# A nanobody against XerD, side chain by side chain

A methionine sits in a short helical stretch of XerD, a site-specific recombinase from Bacillota, amid a surface of acidic, basic and nonpolar side chains. That surface is the target of the nanobody studied here. Every structure below is a prediction, and every effect on binding is judged from the computed interface rather than measured.

Target sequence: MFRQLVLDSGKARNYAIVTVLAYGGLRISETLNLKMTDINLVSREILIVDGKGDKSRTVFMGEKVKIALQSWLRERKEKEIDCEFLFPSNRNKRLDRTVVNRLFNTYSAKIGKDITPHDLRHFFCSNAIEKGMSIHEVANQAGHSNIHTTLLYTNPTKKEMLEKMNRL

Starting nanobody: QLQLVETGGGLVKPGGSLRLSCVVSGFIQRYDSLAWVRQAPGKELEWVSSIYPKYDRTYYEDSVKGRFTISTDNAKNTLYLQMSSLKPEDTAVYYCAREDYRTGEFDYWGQGTQVTVSS

Here is the predicted structure of the unmutated complex.
Amino acid sequence: MFRQLVLDSGKARNYAIVTVLAYGGLRISETLNLKMTDINLVSREILIVDGKGDKSRTVFMGEKVKIALQSWLRERKEKEIDCEFLFPSNRNKRLDRTVVNRLFNTYSAKIGKDITPHDLRHFFCSNAIEKGMSIHEVANQAGHSNIHTTLLYTNPTKKEMLEKMNRL
Amino acid sequence: QLQLVETGGGLVKPGGSLRLSCVVSGFIQRYDSLAWVRQAPGKELEWVSSIYPKYDRTYYEDSVKGRFTISTDNAKNTLYLQMSSLKPEDTAVYYCAREDYRTGEFDYWGQGTQVTVSS
């Protein structure tokens, strides 16, 4: 719903930011620091420099992220934007978190629910686990230095556990 | 207008090495990337490696990581692919190409150079 609302607004930059958070698992600070050369659409790689207390890491983009980035890059071409940042401000500078917070407040008001960048990253972790990514894979993608952070998103039912134990 | 010309292909035995060159004539924009793309007989095009020449940022396809090294010599306007530990499955026509940073598409291609890895 929230991503679709942003998509329907016709703001390709904002849609790409939301999609990177929800389906890439990046922190908002990492997303805003991305440079044009930190992504490669062919390899599906995103280089993240200066993660939260972590060394740099390479993470991967799925189809949803790729399509959103392609749409934004097409708009960049149309507008002749010349900026090293992947998601520049309207003044071709690093996009400030205060501006992003206002954007999220605007979209949140339209759906009547308070959605933050952190909520989208939480969604990534929960959704990735539900879709069958391992705890290790999610921790690496999200940049969790402590695996216990990722474990917060796992909660197998008794039925699921018994099914797995019966397969041993 | 951008022109790309590959050289350096040839026949090499498995485990051998070969260096491909691509001479770039024309302007490369600040964030454009250059890539090597290959096509084995009867197969689809397969991306191999990319480099952002102004930033020396590189990307590799999984099967070539650790065996191939992409690089540029900006003074000579030349892109290189150093290939080592070559395998028969590396046999292909190798193209250099330019990705326009604004579209994410390969919009300029060289003519290709044949690499054959055989006993």

Residues are numbered sequentially along each chain, not by an antibody scheme. Each round makes one or more swaps in the parent sequence, the best binder so far, and is compared with it.

## The CDR loops facing target M36, D38 and K77

Problem: In round 1, what does Y31G/R102E do to the starting nanobody?

Solution: The variant is expected to be a weaker binder. In the parent, binder Y31 rests against target M36, and binder R102 against target K77. Glycine removes the ring and glutamate reverses the charge, but the variant cannot be placed reliably, and neither swap can be blamed alone.

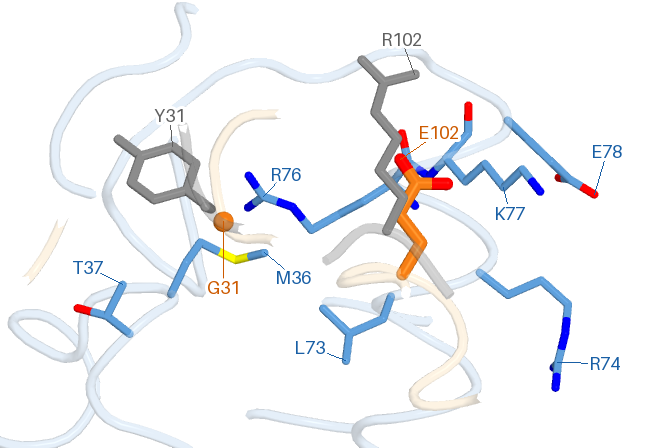
Y31G/R102E laid onto the parent's pose near target M36 and K77, with old side chains gray, new ones orange and target residues blue. Dashes in these pictures mark polar contacts in a single prediction; some don't hold up in repeat predictions, and the text doesn't count them.

Problem: How does R57L/R102S fare in round 2?

Solution: Weaker binding is expected. Binder R57 forms a salt bridge with target D38 and leans on target L47, and leucine cannot supply that charge. Serine also shortens the side chain facing target K77. With no dependable model of the complex, their separate effects are unknown.

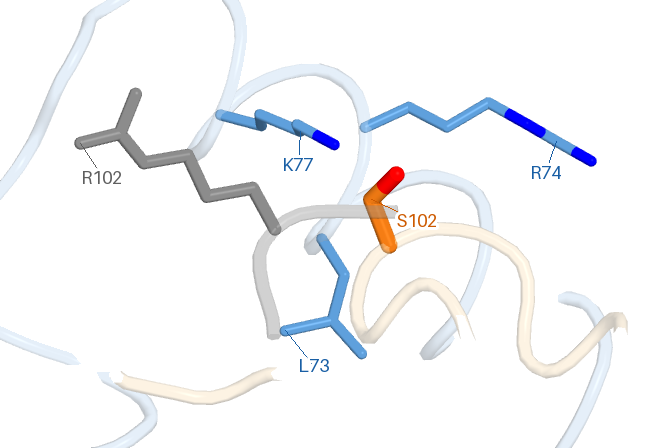
R102S beside target L73, R74 and K77.

## CDR3 and CDR2 along the target's helices

Problem: Round 3 tries E99Q/T103L. What follows?

Solution: Predicted binding is about the same, so the parent sequence stays. Binder position 99 trades a glancing contact with target N40 for one with V42. Binder L103 grazes target R74 and K77, where threonine had no consistent partner.

Elsewhere, binder D100 gains a salt bridge to target K77. Binder R102 gains a backbone hydrogen bond with target R74, but also brings its positive charge near K77. These attractions and repulsions may cancel.

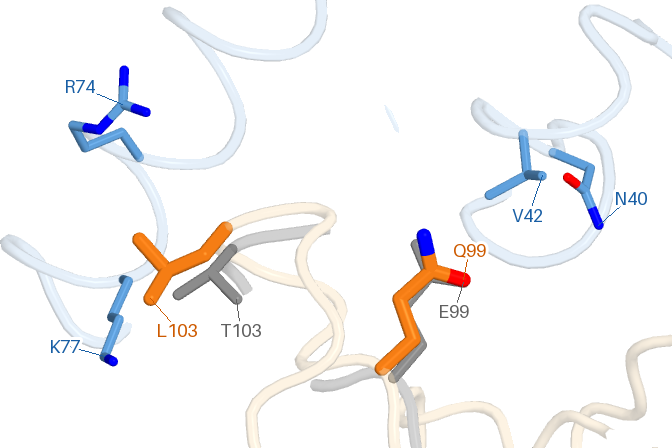
E99Q/T103L with target N40, V42, R74 and K77.

Problem: What comes of Y101F in round 4?

Solution: It is expected to make a weaker binder. Binder Y101 lies against target M36, and phenylalanine keeps the ring while dropping the hydroxyl. The variant has no trustworthy pose, and the parent's contacts do not explain why the hydroxyl would matter.

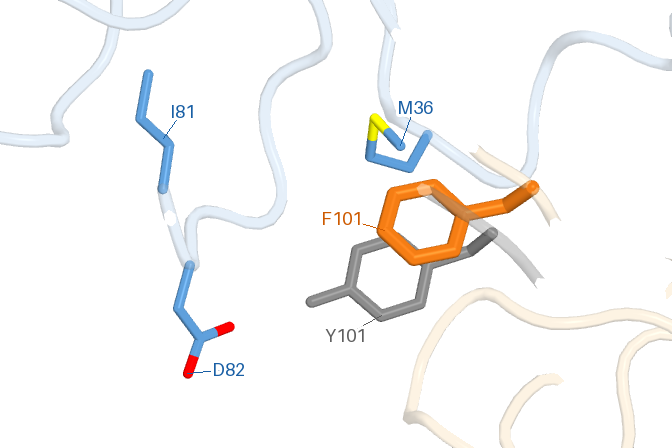
Y101F near target M36, I81 and D82.

Problem: Round 5 adds a methyl group with G104A. What is the effect?

Solution: The prediction is for weaker binding. Binder G104 only brushes target L41, and the alanine variant cannot be positioned with confidence. CDR3 may need glycine's small size or backbone freedom here.

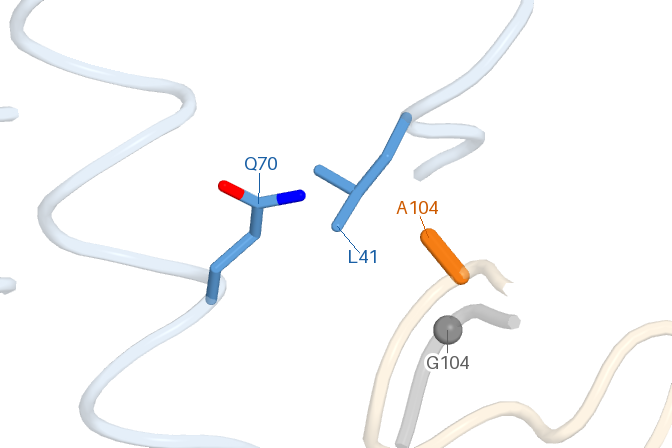
G104A with target L41 and Q70.

Problem: What happens with R57I in round 6?

Solution: A weaker binder is expected, with no reliable arrangement on the target. Isoleucine could in principle touch target L47, but it cannot pair with target D38. Loss of that salt bridge is a plausible cause, and may also have contributed in round 2.

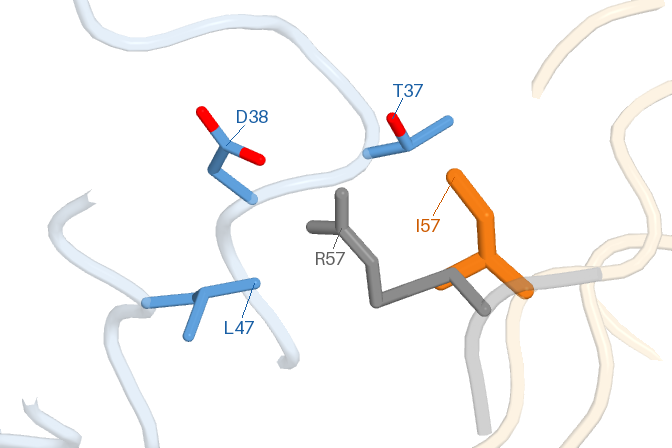
R57I beside target T37, D38 and L47.

Problem: What happens with R102T in round 7?

Solution: This variant is expected to be a far stronger binder, and it becomes the parent sequence. Where arginine lay against target K77 alone, threonine nestles against L73, R74 and K77, and binder Y101 now reaches target L73 too. A compact, neutral side chain probably fits this basic helix better than a long, positive one. The similar serine of round 2 came with R57L, which may have masked its effect.

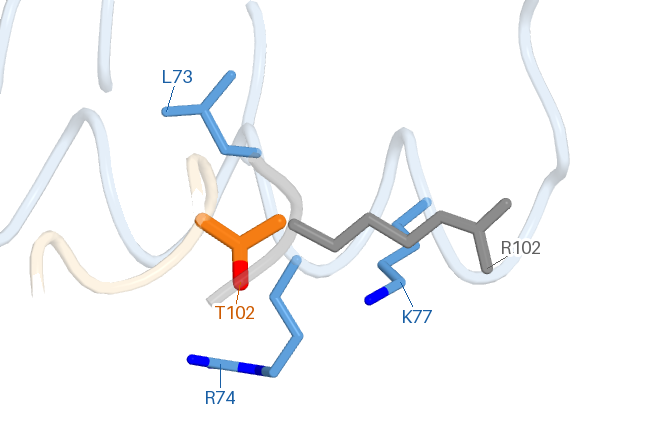
R102T with target L73, R74 and K77, the old binder laid onto the new pose.

## CDR1 and CDR3 against the target's loops

Problem: How does Q29Y/R30K compare in round 8?

Solution: Stronger binding is expected, and both swaps are carried forward. Binder Y29 lightly touches target I81, whereas glutamine had no lasting contact. Binder K30 keeps the salt bridge that arginine made with target D82. These small differences do not reveal which swap is responsible.

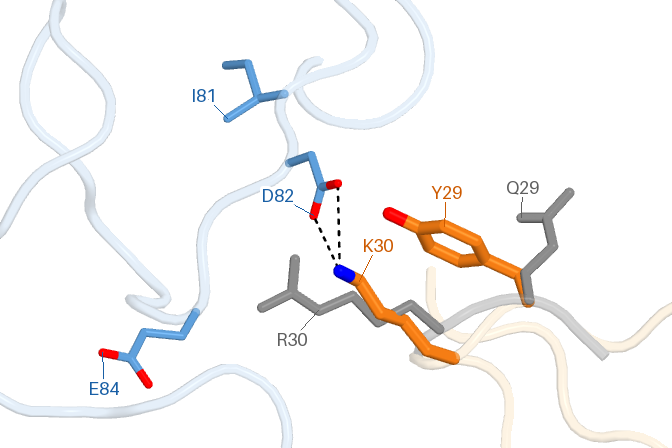
Q29Y/R30K near target I81, D82 and E84.

Problem: Round 9 tries E99Q alone. What does it do?

Solution: The result is expected to be a stronger binder, so Q99 joins the parent sequence. Both glutamate and glutamine hydrogen-bond to target N40 and sit against V42, so the contacts do not explain the gain. A neutral amide may cost less to bury than a charge. The same swap brought no net gain in round 3, but there it accompanied T103L in a different parent.

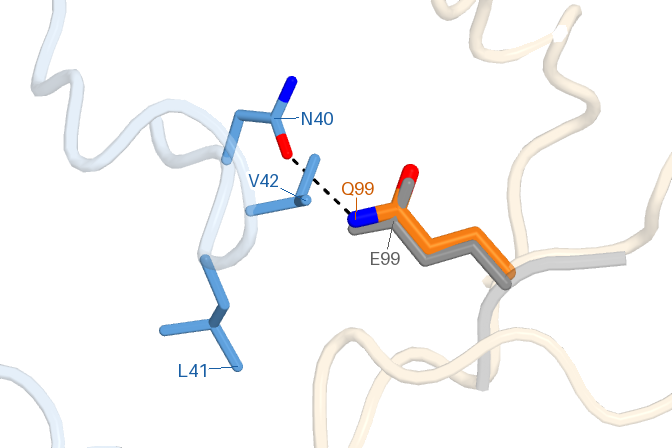
E99Q beside target N40, L41 and V42.

Problem: What is the effect of Y31L in round 10?

Solution: Binding is expected to weaken, and tyrosine stays. Leucine still meets target M36 but loses tyrosine's hydrogen bonds to the backbone of target C83 and E84. Binder Y101 also loses contact with target L73. Position 31 appears to need reach and a polar tip as well as nonpolar bulk.

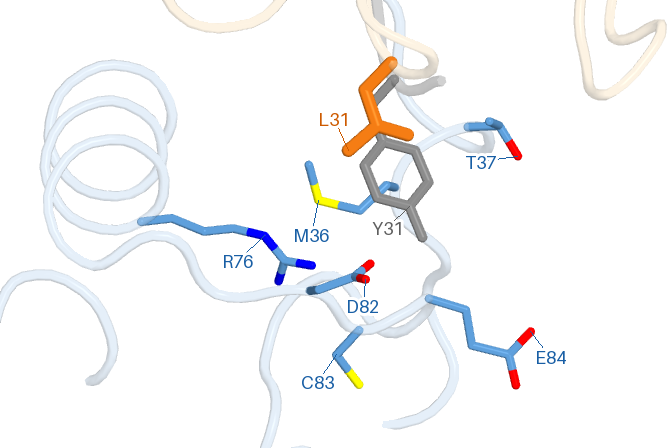
Y31L with target M36, C83 and E84.

## CDR2 and the target stretch from T37 to N40

Problem: Round 11 removes a hydroxyl with Y52F. How does the design respond?

Solution: It is expected to bind about as well, and the parent sequence is retained. Phenylalanine stays against target T37 while giving up the hydrogen bond to the backbone of target I39. That bond seems to add little, perhaps because water satisfies the same groups when the proteins are apart.

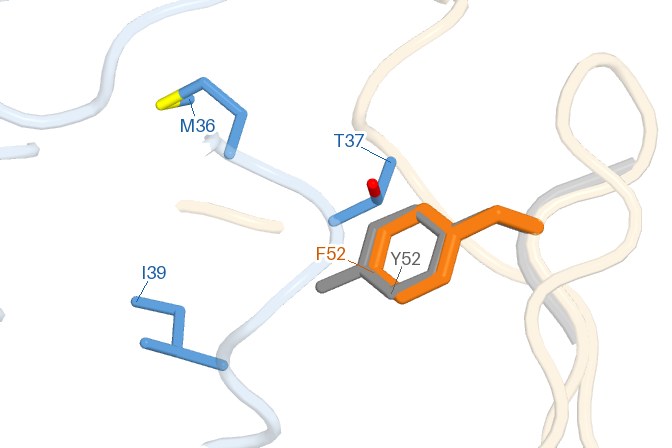
Y52F near target M36, T37 and I39.

Problem: What does Y59T bring in round 12?

Solution: A far weaker binder is expected. Binder Y59 hydrogen-bonds to the backbone of target T37, D38 and I39 while lying against N40 and E45. Threonine offers only a hydrogen bond to N40, and binder D62 ends up near target E45, acid facing acid. The short side chain probably cannot cover the surface that the ring did.

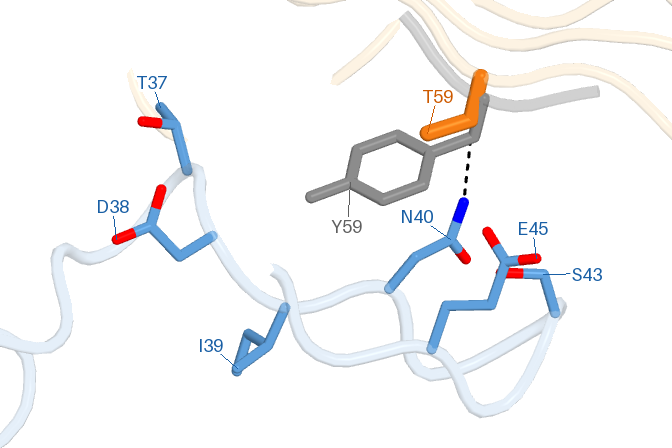
Y59T with target T37, D38, I39, N40 and E45.

## The target's K77 helix and the surface around D38

Problem: Round 13 introduces an acid with T102D. What results?

Solution: The variant is expected to bind far more weakly. Binder D102 and D100 both gain salt bridges to target K77, and position 102 still touches L73 and K77. However, its contact with target R74 disappears, and binder Q99 loses its hold on target N40 and V42. The charge may pull CDR3 out of its fit, costing more than the new ion pairs return.

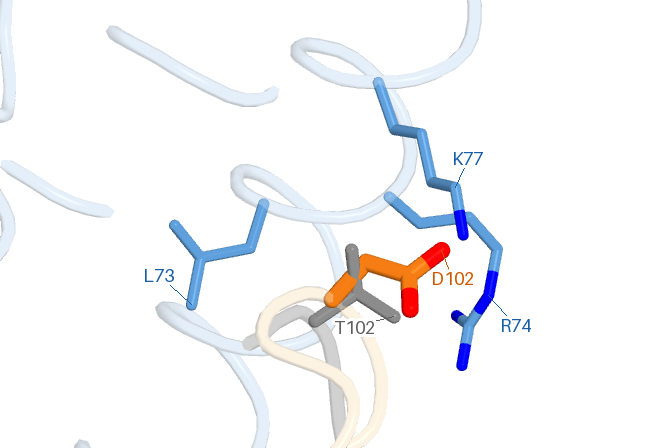
T102D beside target L73, R74 and K77.

Problem: How does Y29F/Y59F fare in round 14?

Solution: Expected binding is essentially unchanged, and neither swap is kept. Binder position 29 loses its faint contact with target I81. Binder F59 loses the backbone hydrogen bonds but rests against target I39, N40 and E45, while binder Y52 gains a bond to the backbone of target M36. Set beside Y59T, this suggests that the ring matters more than the hydroxyl, although the paired swap leaves some doubt.

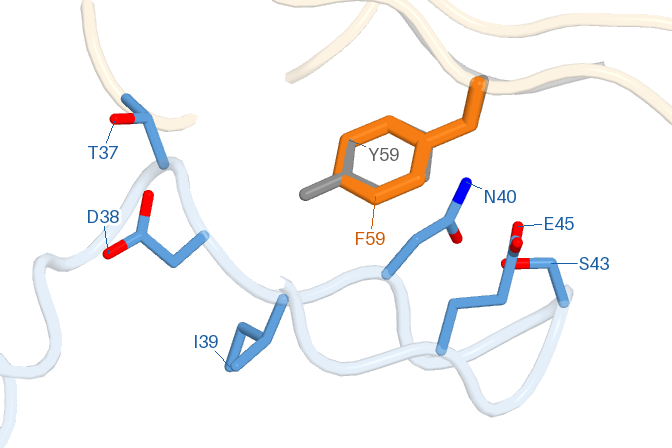
Y59F near target T37, D38, I39, N40 and E45.

Problem: What does R57H/T102F do in round 15?

Solution: It is expected to yield a far weaker binder, and no convincing pose emerges. Histidine is shorter than arginine and mostly neutral, making it an unlikely salt-bridge partner for target D38. Phenylalanine may be too large for threonine's place against target L73, R74 and K77. Either swap, or both, could be responsible.

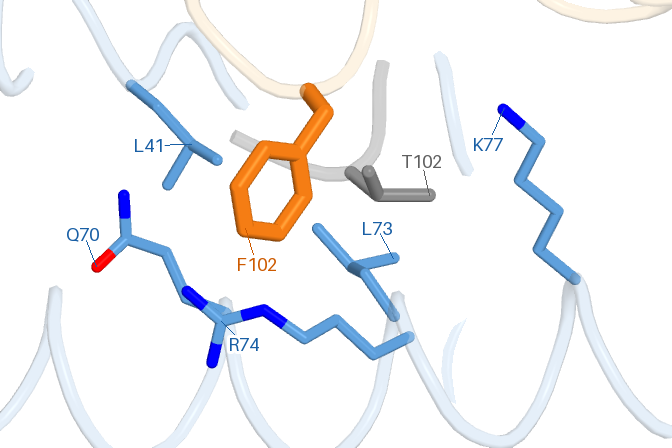
T102F with target Q70, L73, R74 and K77.

## The whole interface

The best design is the one from round 9, carrying Q29Y/R30K/E99Q/R102T. It is expected to be a far stronger binder than the start, and its interface is predicted with confidence.

Final nanobody: QLQLVETGGGLVKPGGSLRLSCVVSGFIYKYDSLAWVRQAPGKELEWVSSIYPKYDRTYYEDSVKGRFTISTDNAKNTLYLQMSSLKPEDTAVYYCARQDYTTGEFDYWGQGTQVTVSS

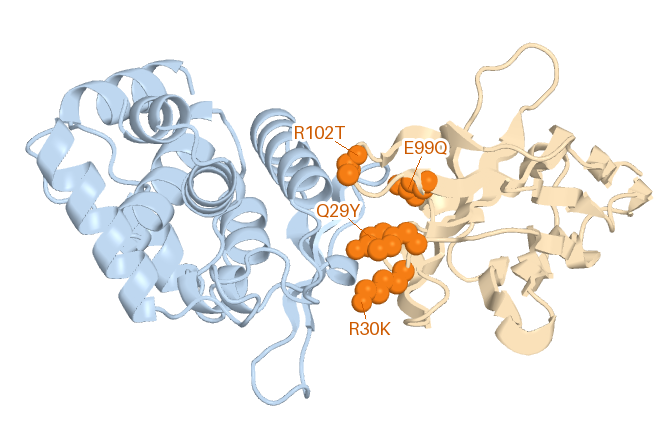
The final complex, with the target pale blue, the binder pale orange and the side chains that differ from the start as orange spheres.

In CDR3, the predictions favor a compact, neutral threonine at 102 against target L73, R74 and K77, and a neutral glutamine at 99 beside target N40 and V42. They also favor keeping binder Y101 and G104. Binder W47 and F106 both cover target V42, though neither was varied.

In CDR1 and CDR2, they favor tyrosine at 31 to span target M36 and the C83–E84 backbone, arginine at 57 to pair with target D38, and an aromatic ring at 59. Either tyrosine or phenylalanine serves at 52, and binder Y29 and K30 are supported as a pair.

The changes to avoid, on these predictions, are placing a charge of either sign at 102, removing the ring at 31 or 59, and giving up the positive charge at 57.